The target is the head decoration protein from Pseudoalteromonas: MEQLIHEQLTAGDRPLTQNTGTFETSQTLPKLTPLGRVTATGNLKKWEPAANDGTQFAKFLTVGTVDTATGAKAAPYYDGGHFNTDLINWPAGATDAQKLGAFDGTPIAIGKVLE

The starting antibody Fv, numbered sequentially along each chain: VH: QVQLVQSGAEVKKPGSSVKVSCKASGYSVSSFETHWVRQAPGQGLEWIGYILLAIGFTEYNQNFKDKATITADESTNTAYMELSSLRSEDTAFYFCARDNYRLDYWGQGTTVTVSS VL: DIQLTQSPSSLSASVGDRVTMSCKSSQSLLLPGEDKNLLAWYQQKPGKAPKLLIYWGDKLESGVPSRFSGSGSGTDFTLTISSLQPEDIATYYCHQSIFGDTFGGGTKLEIK

Predicted complex (target, then binder):
Amino acid sequence: MEQLIHEQLTAGDRPLTQNTGTFETSQTLPKLTPLGRVTATGNLKKWEPAANDGTQFAKFLTVGTVDTATGAKAAPYYDGGHFNTDLINWPAGATDAQKLGAFDGTPIAIGKVLE
Amino acid sequence: QVQLVQSGAEVKKPGSSVKVSCKASGYSVSSFETHWVRQAPGQGLEWIGYILLAIGFTEYNQNFKDKATITADESTNTAYMELSSLRSEDTAFYFCARDNYRLDYWGQGTTVTVSS
Amino acid sequence: DIQLTQSPSSLSASVGDRVTMSCKSSQSLLLPGEDKNLLAWYQQKPGKAPKLLIYWGDKLESGVPSRFSGSGSGTDFTLTISSLQPEDIATYYCHQSIFGDTFGGGTKLEIK
């Protein structure tokens, strides 16, 4: 018997994977915020498509909330999984095409949970 | 049907601990966040924290970091909240709820009474 | 920390009245890329668990009567009951989930 598929954090069967990294100061990030890595430091910042410091490339998502207003700190991030696009904190003005392609080439995939 | 059934009422002495259970039916407790919410008598709702069991992640309201411990057991499909060092102000109803981008299903609530 | 301020704290109205209540947030609840506000409304009757009414600011939960509606964006939100029924006697809470989780203080609704 086919059961109703519940809406979930994930949009598919790819396992969630996580790591820990240093988040740069001056960030207040909701869960499921796209992240890039600063090339010079390896630290994590909110994905900024117009940036030129490495964080223009979306690579990860925040697991929980992250508050570095008082200084950089270590926190978990997702580095793999299949995520429901409706739950992701996309930057303002992100197009459907940008969202679909944001994580291409990474272990993160974007989709929509079917009912 | 999705359902959350909580353990029964508890009467405890100050300084002791209590562990409240929240058994899920109709879905896997690993697939969704399970949240805990407190309501003191005659007061509003106060968020305690949640667990996402699939990755073993918990997040707490700062006010509860030293009070509450949230766990879950996939084999019994049950979430738990343990309150430590109980004080009279911990007397309240305690609810579990499933988060599916909103708190769509709630347990019936568990009364914890702390009295000498 | 995001604070939610509900007003009024209590109100009294007659059956058939249009009722409104407010929830104001200390910070924006808008997910800008999705144009969604992470604000929900819950109804709680005495001795019962809260029941979800509205999510994402203005979406009606399945099975909730259409006399309930949510409006607003960013920091200012309103719950409206278009024609008050006797069974709507309850306390109403708003809840945000954009940064942590916070409930408002509640609005207690009574029938005259």

All structures and binding effects described here come from prediction, not measurement.

## Heavy 31 and 55

What do heavy Ser31Lys and Ile55Val do together? Predicted binding is essentially unchanged, so the starting design remains the incumbent. The lysine, in CDR-H1, gains a salt bridge to target Asp13. In CDR-H2, the smaller valine keeps the backbone hydrogen bond to target Gln18 and contact with Leu16 and Tyr78, but loses Val63. Gain and loss may cancel.

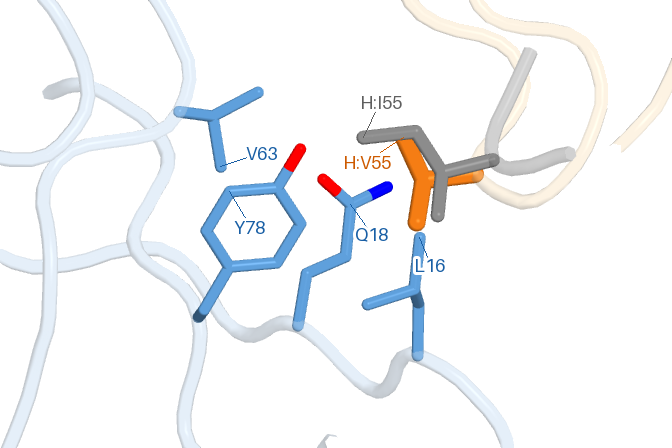
Heavy Ile55Val near target Leu16, Gln18, Val63 and Tyr78, with the old side chain gray, the new one orange and the target blue. Throughout, dashed lines are the polar contacts of just the one model drawn; only those that persist from model to model count as bonds in the text.

## Light 34

How does light Glu34Tyr fare in CDR-L1? This mutant is far less likely to bind, by the model. The glutamate hydrogen-bonds to target Trp90 and pairs with Lys99, despite the like charge of nearby Asp86. With tyrosine, no reliable binding arrangement emerges; the ring may be too bulky here.

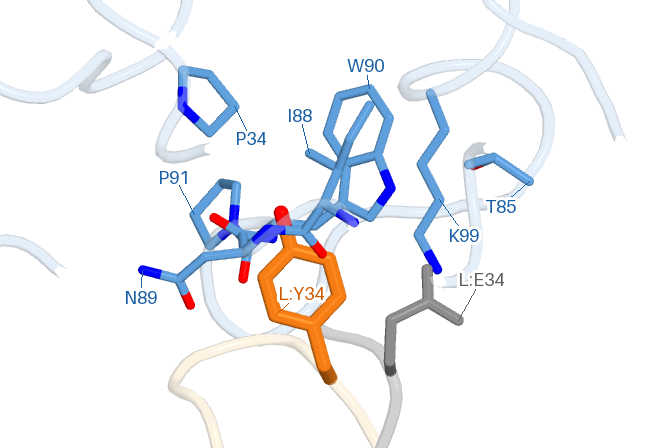
Light Glu34Tyr, overlaid on the earlier pose, near target Ile88, Trp90 and Lys99.

## Light 34 and 98

What about light Glu34Leu with Ile98Tyr? The modelled interface improves, making this the incumbent. Leucine gives up the salt bridge but nestles against target Asp86, Leu87, Ile88 and Trp90, plausibly suiting this largely nonpolar patch while removing charge repulsion. In CDR-L3, tyrosine touches target Pro30 as isoleucine did. Neither replacement can be credited alone.

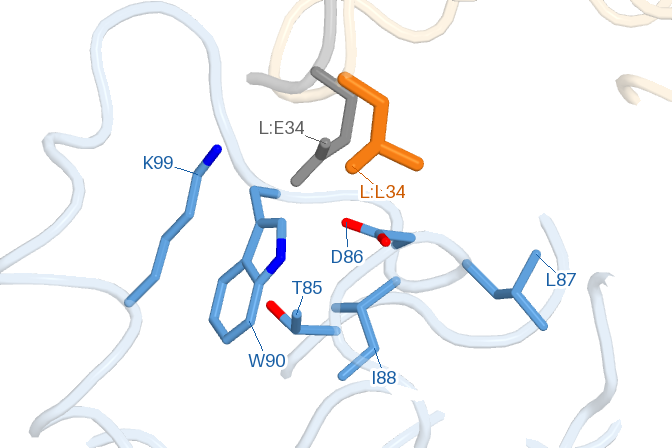
Light Glu34Leu beside target Asp86, Leu87, Ile88 and Trp90.

## Heavy 59

What follows from heavy Glu59His in CDR-H2? Predicted binding is sharply reduced. Glutamate hydrogen-bonds to both the side chain and backbone of target Thr65, whereas histidine only grazes that residue. The ring probably cannot reproduce the carboxylate's reach and geometry.

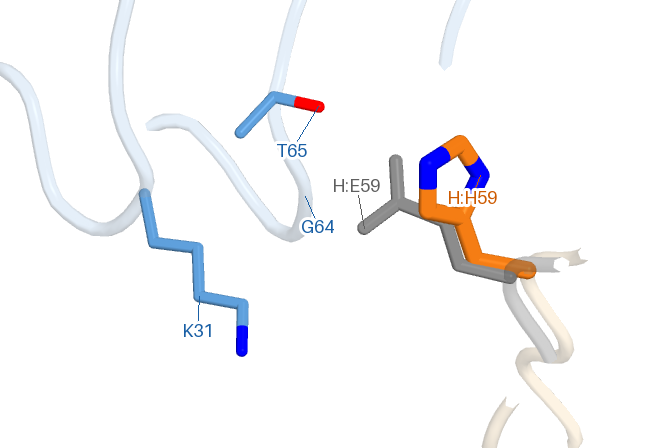
Heavy Glu59His near target Lys31, Gly64 and Thr65.

## Heavy 55 and 102

How do heavy Ile55Tyr and Arg102Tyr perform? The pair is computed to be highly unfavorable. Tyr55 touches target Leu16 and Gln18, but loses Val63, Tyr78 and the backbone hydrogen bond to Gln18. Tyr102, in CDR-H3, rests against target Glu7, which arginine only brushed. A poor fit at 55 is plausible, though the effects are not separated.

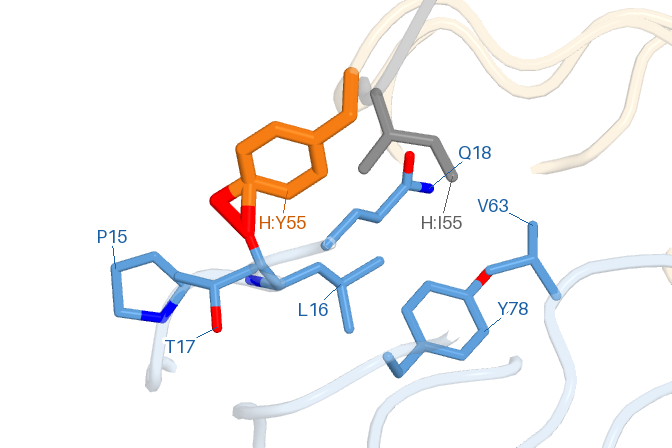
Heavy Ile55Tyr near target Leu16, Gln18, Val63 and Tyr78.

## Heavy 57 and light 31, 56 and 62

What happens with heavy Phe57Met plus light Leu31Ser, Trp56Asp and Ser62Asp? The modelled interface deteriorates severely, with no dependable pose. In the incumbent, Phe57 covers target Val63, Gly64 and Pro76, Leu31 meets Asn89, Trp56 meets Glu7, and Ser62 skims Glu2. Lost nonpolar surface and new acids near target glutamates could both contribute.

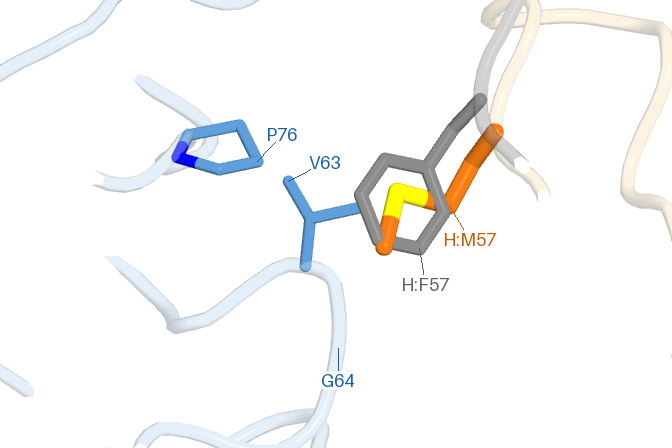
Heavy Phe57Met near target Val63, Gly64 and Pro76.

## Heavy 50

What is the effect of heavy Tyr50Val in CDR-H2? It is predicted to weaken binding greatly. Tyrosine lies against target Lys31, while valine makes no lasting target contact, and light Trp56 also loses target Glu7. The large ring may help support the surrounding binding surface.

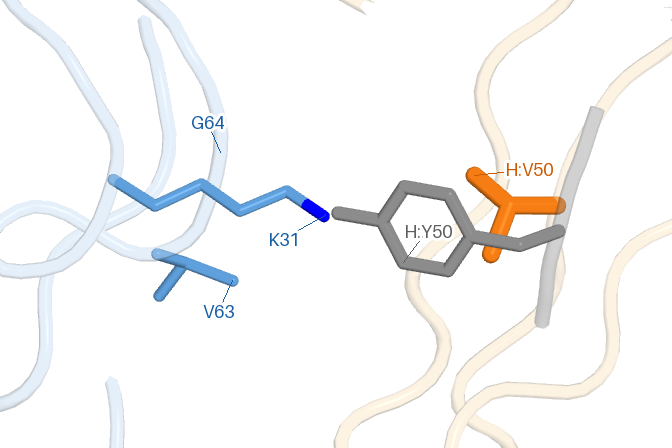
Heavy Tyr50Val near target Lys31, Val63 and Gly64.

## Heavy 102

How does heavy Arg102His compare? Predicted binding is improved, and the mutant becomes the incumbent. Histidine lies against target Glu7 and hydrogen-bonds to it, where arginine made only slight contact. Heavy Asn100 and Tyr101 also engage target Lys31, although heavy Tyr50 loses it. A compact polar ring may seat CDR-H3 better.

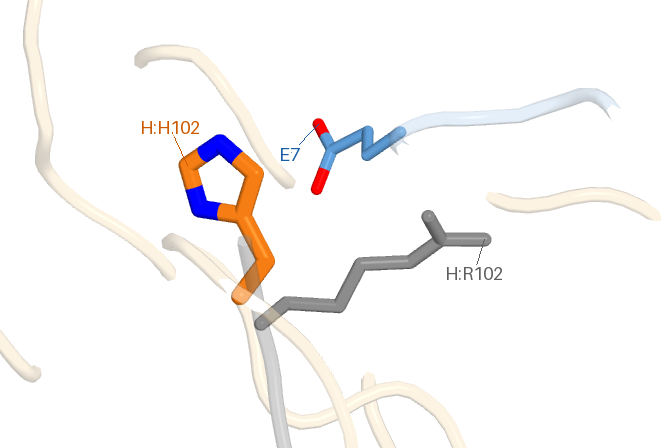
Heavy Arg102His beside target Glu7.

## Light 33 and 99

What comes of light Gly33Val with Phe99Trp? The mutant is less likely to bind, by the model. Glycine's backbone hydrogen bonds to target Trp90 and Lys99 give way to simple contact, and light Pro32 loses target Ala92. Tryptophan covers much the same surface as phenylalanine, exchanging target Val66 for Pro30. Valine may distort CDR-L1, but it is not tested alone.

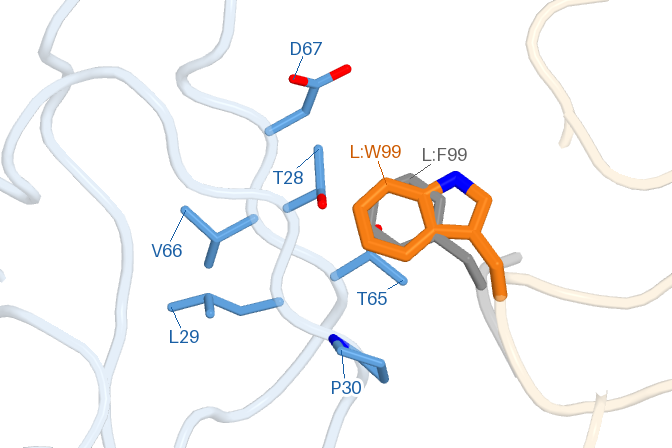
Light Phe99Trp near target Thr28, Leu29, Pro30, Thr65, Val66 and Asp67.

## Heavy 31 and 55, light 31 and 38

What if heavy Ser31Lys and Ile55Val join light Leu31Met and Leu38Ala? The combination is predicted to strengthen binding and becomes the incumbent. Val55 again keeps target Leu16, Tyr78 and the Gln18 hydrogen bond, and Met31 meets target Asn89 as leucine did. Heavy 31 and light 38 make no sustained target contact before or after.

Elsewhere, light Lys36, Trp56 and Phe99 regain contact with target Asp86, Glu7 and Pro30, respectively, while heavy His102 loses its hydrogen bond. The gain may be indirect and cannot be assigned to one replacement.

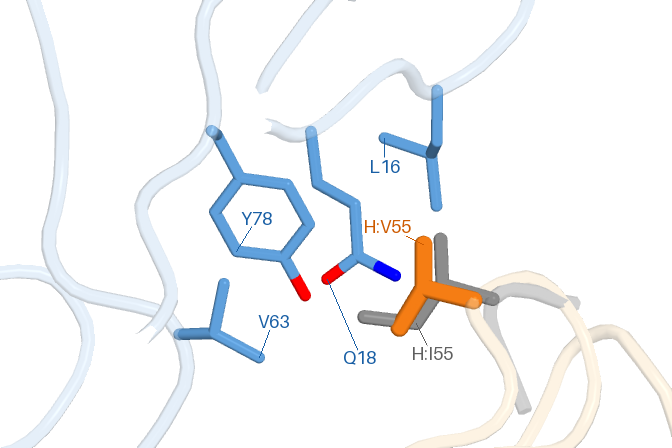
Heavy Ile55Val near target Leu16, Gln18, Val63 and Tyr78.

## Heavy 33

Where does heavy Glu33Ile, in CDR-H1, lead? Predicted binding is greatly reduced. The salt bridge to target Lys31 disappears, isoleucine touches target Val63 instead, and the binder shifts, breaking heavy Val55's hydrogen bond to target Gln18. The charge pair probably anchors the pose.

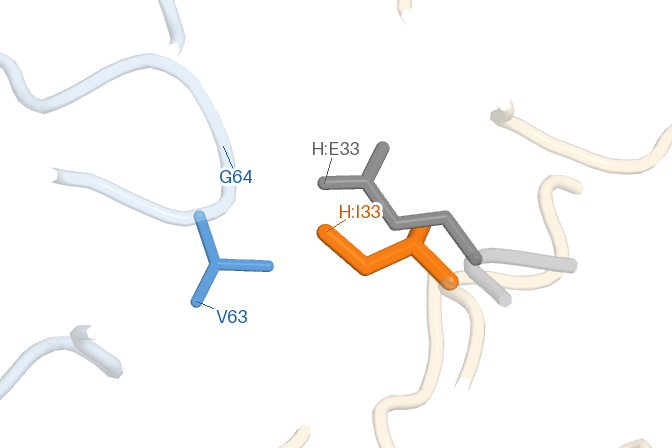
Heavy Glu33Ile near target Val63 and Gly64, with the old binder overlaid on the new pose.

## Heavy 30

What does heavy Ser30Thr do? The modelled interface is about as good as before, and the incumbent stays. Neither residue holds a contact with the target, which probably explains why the extra methyl group matters little.

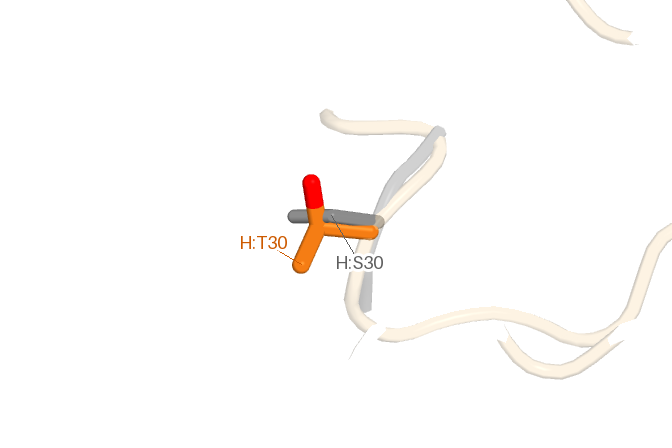
Heavy Ser30Thr, with no target residue close enough to draw.

## Heavy 52

And heavy Leu52Ile, in CDR-H2? Predicted binding is practically unchanged. Leucine brushes target Leu9 and Tyr78, and isoleucine brushes Val63 and Tyr78. Such loose contact seems to accommodate either isomer.

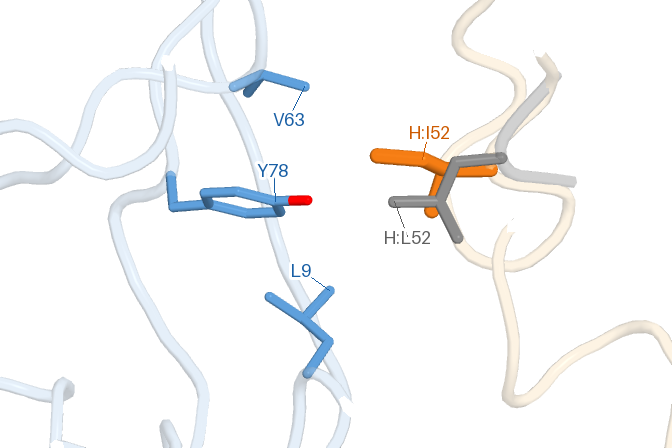
Heavy Leu52Ile near target Leu9, Val63 and Tyr78.

## Heavy 101 and light 98

What results from heavy Tyr101Trp with light Tyr98Arg? The pair is computed to be strongly unfavorable. Tryptophan retains tyrosine's contacts with target Lys31 and Leu87, including the hydrogen bond to the Leu87 backbone, and arginine still touches target Pro30. These local contacts do not explain the drop, though light Lys36 and Trp56 lose their grip on target Asp86 and Glu7.

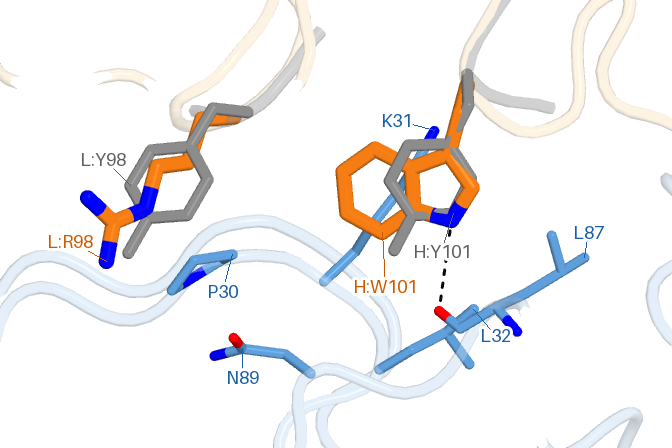
Heavy Tyr101Trp and light Tyr98Arg near target Pro30, Lys31 and Leu87.

## Heavy 30 and 52

How do heavy Ser30Thr and Leu52Ile behave together? The mutant is about as likely to bind as the incumbent, by the model, and is not kept. Thr30 stays clear of the target, and Ile52 only skims target Leu9, Val63 and Tyr78. A new backbone hydrogen bond between heavy Lys31 and target Leu9 brings no evident benefit.

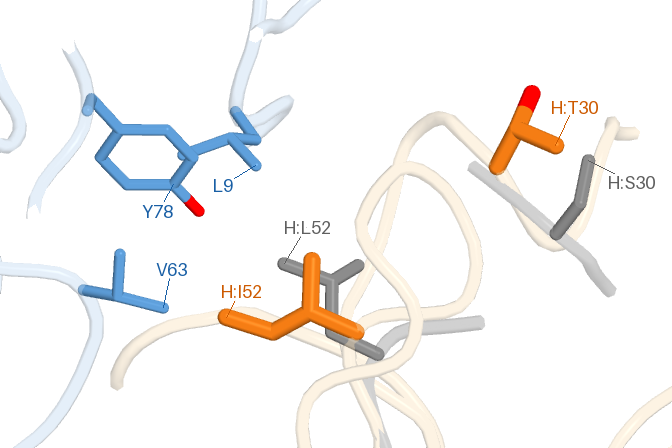
Heavy Ser30Thr and Leu52Ile, with target Leu9, Val63 and Tyr78.

## What the predictions favor

The best design carries heavy Ser31Lys, Ile55Val and Arg102His with light Leu31Met, Glu34Leu, Leu38Ala and Ile98Tyr. It has a confidently modelled interface and is far more likely to bind than the start, by the model.

Its sequence: VH: QVQLVQSGAEVKKPGSSVKVSCKASGYSVSKFETHWVRQAPGQGLEWIGYILLAVGFTEYNQNFKDKATITADESTNTAYMELSSLRSEDTAFYFCARDNYHLDYWGQGTTVTVSS VL: DIQLTQSPSSLSASVGDRVTMSCKSSQSLLMPGLDKNALAWYQQKPGKAPKLLIYWGDKLESGVPSRFSGSGSGTDFTLTISSLQPEDIATYYCHQSYFGDTFGGGTKLEIK

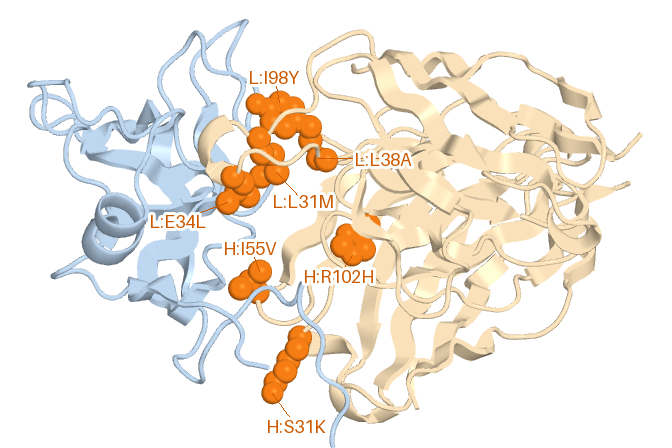
The final complex, with the target pale blue, the binder pale orange and side chains that differ from the start as orange spheres.

On the heavy chain, the predictions favor glutamates at 33 and 59, facing target Lys31 and Thr65, along with tyrosine at 50 and histidine at 102, beside target Glu7. A branched aliphatic residue suits 55, near target Leu16 and Tyr78. The best design also keeps aromatic Phe57 against target Val63 and Pro76, and Tyr101 against Lys31 and Leu87. Positions 30 and 52 tolerate conservative replacements.

On the light chain, the favored combination has glycine at 33, whose backbone bonds to target Trp90 and Lys99, and leucine at 34 against Leu87 and Trp90. Aromatic rings meet target Glu7 from position 56 and the stretch from Thr28 to Pro30 from 98 and 99.

The predictions argue against tyrosine at light 34, shrinking heavy Tyr50, and giving up the glutamate interactions at heavy 33 or 59. Tyrosine at heavy 55, valine at light 33, aspartate at light 56, arginine at light 98 and tryptophan at heavy 101 also warrant caution, though each appears only alongside other replacements.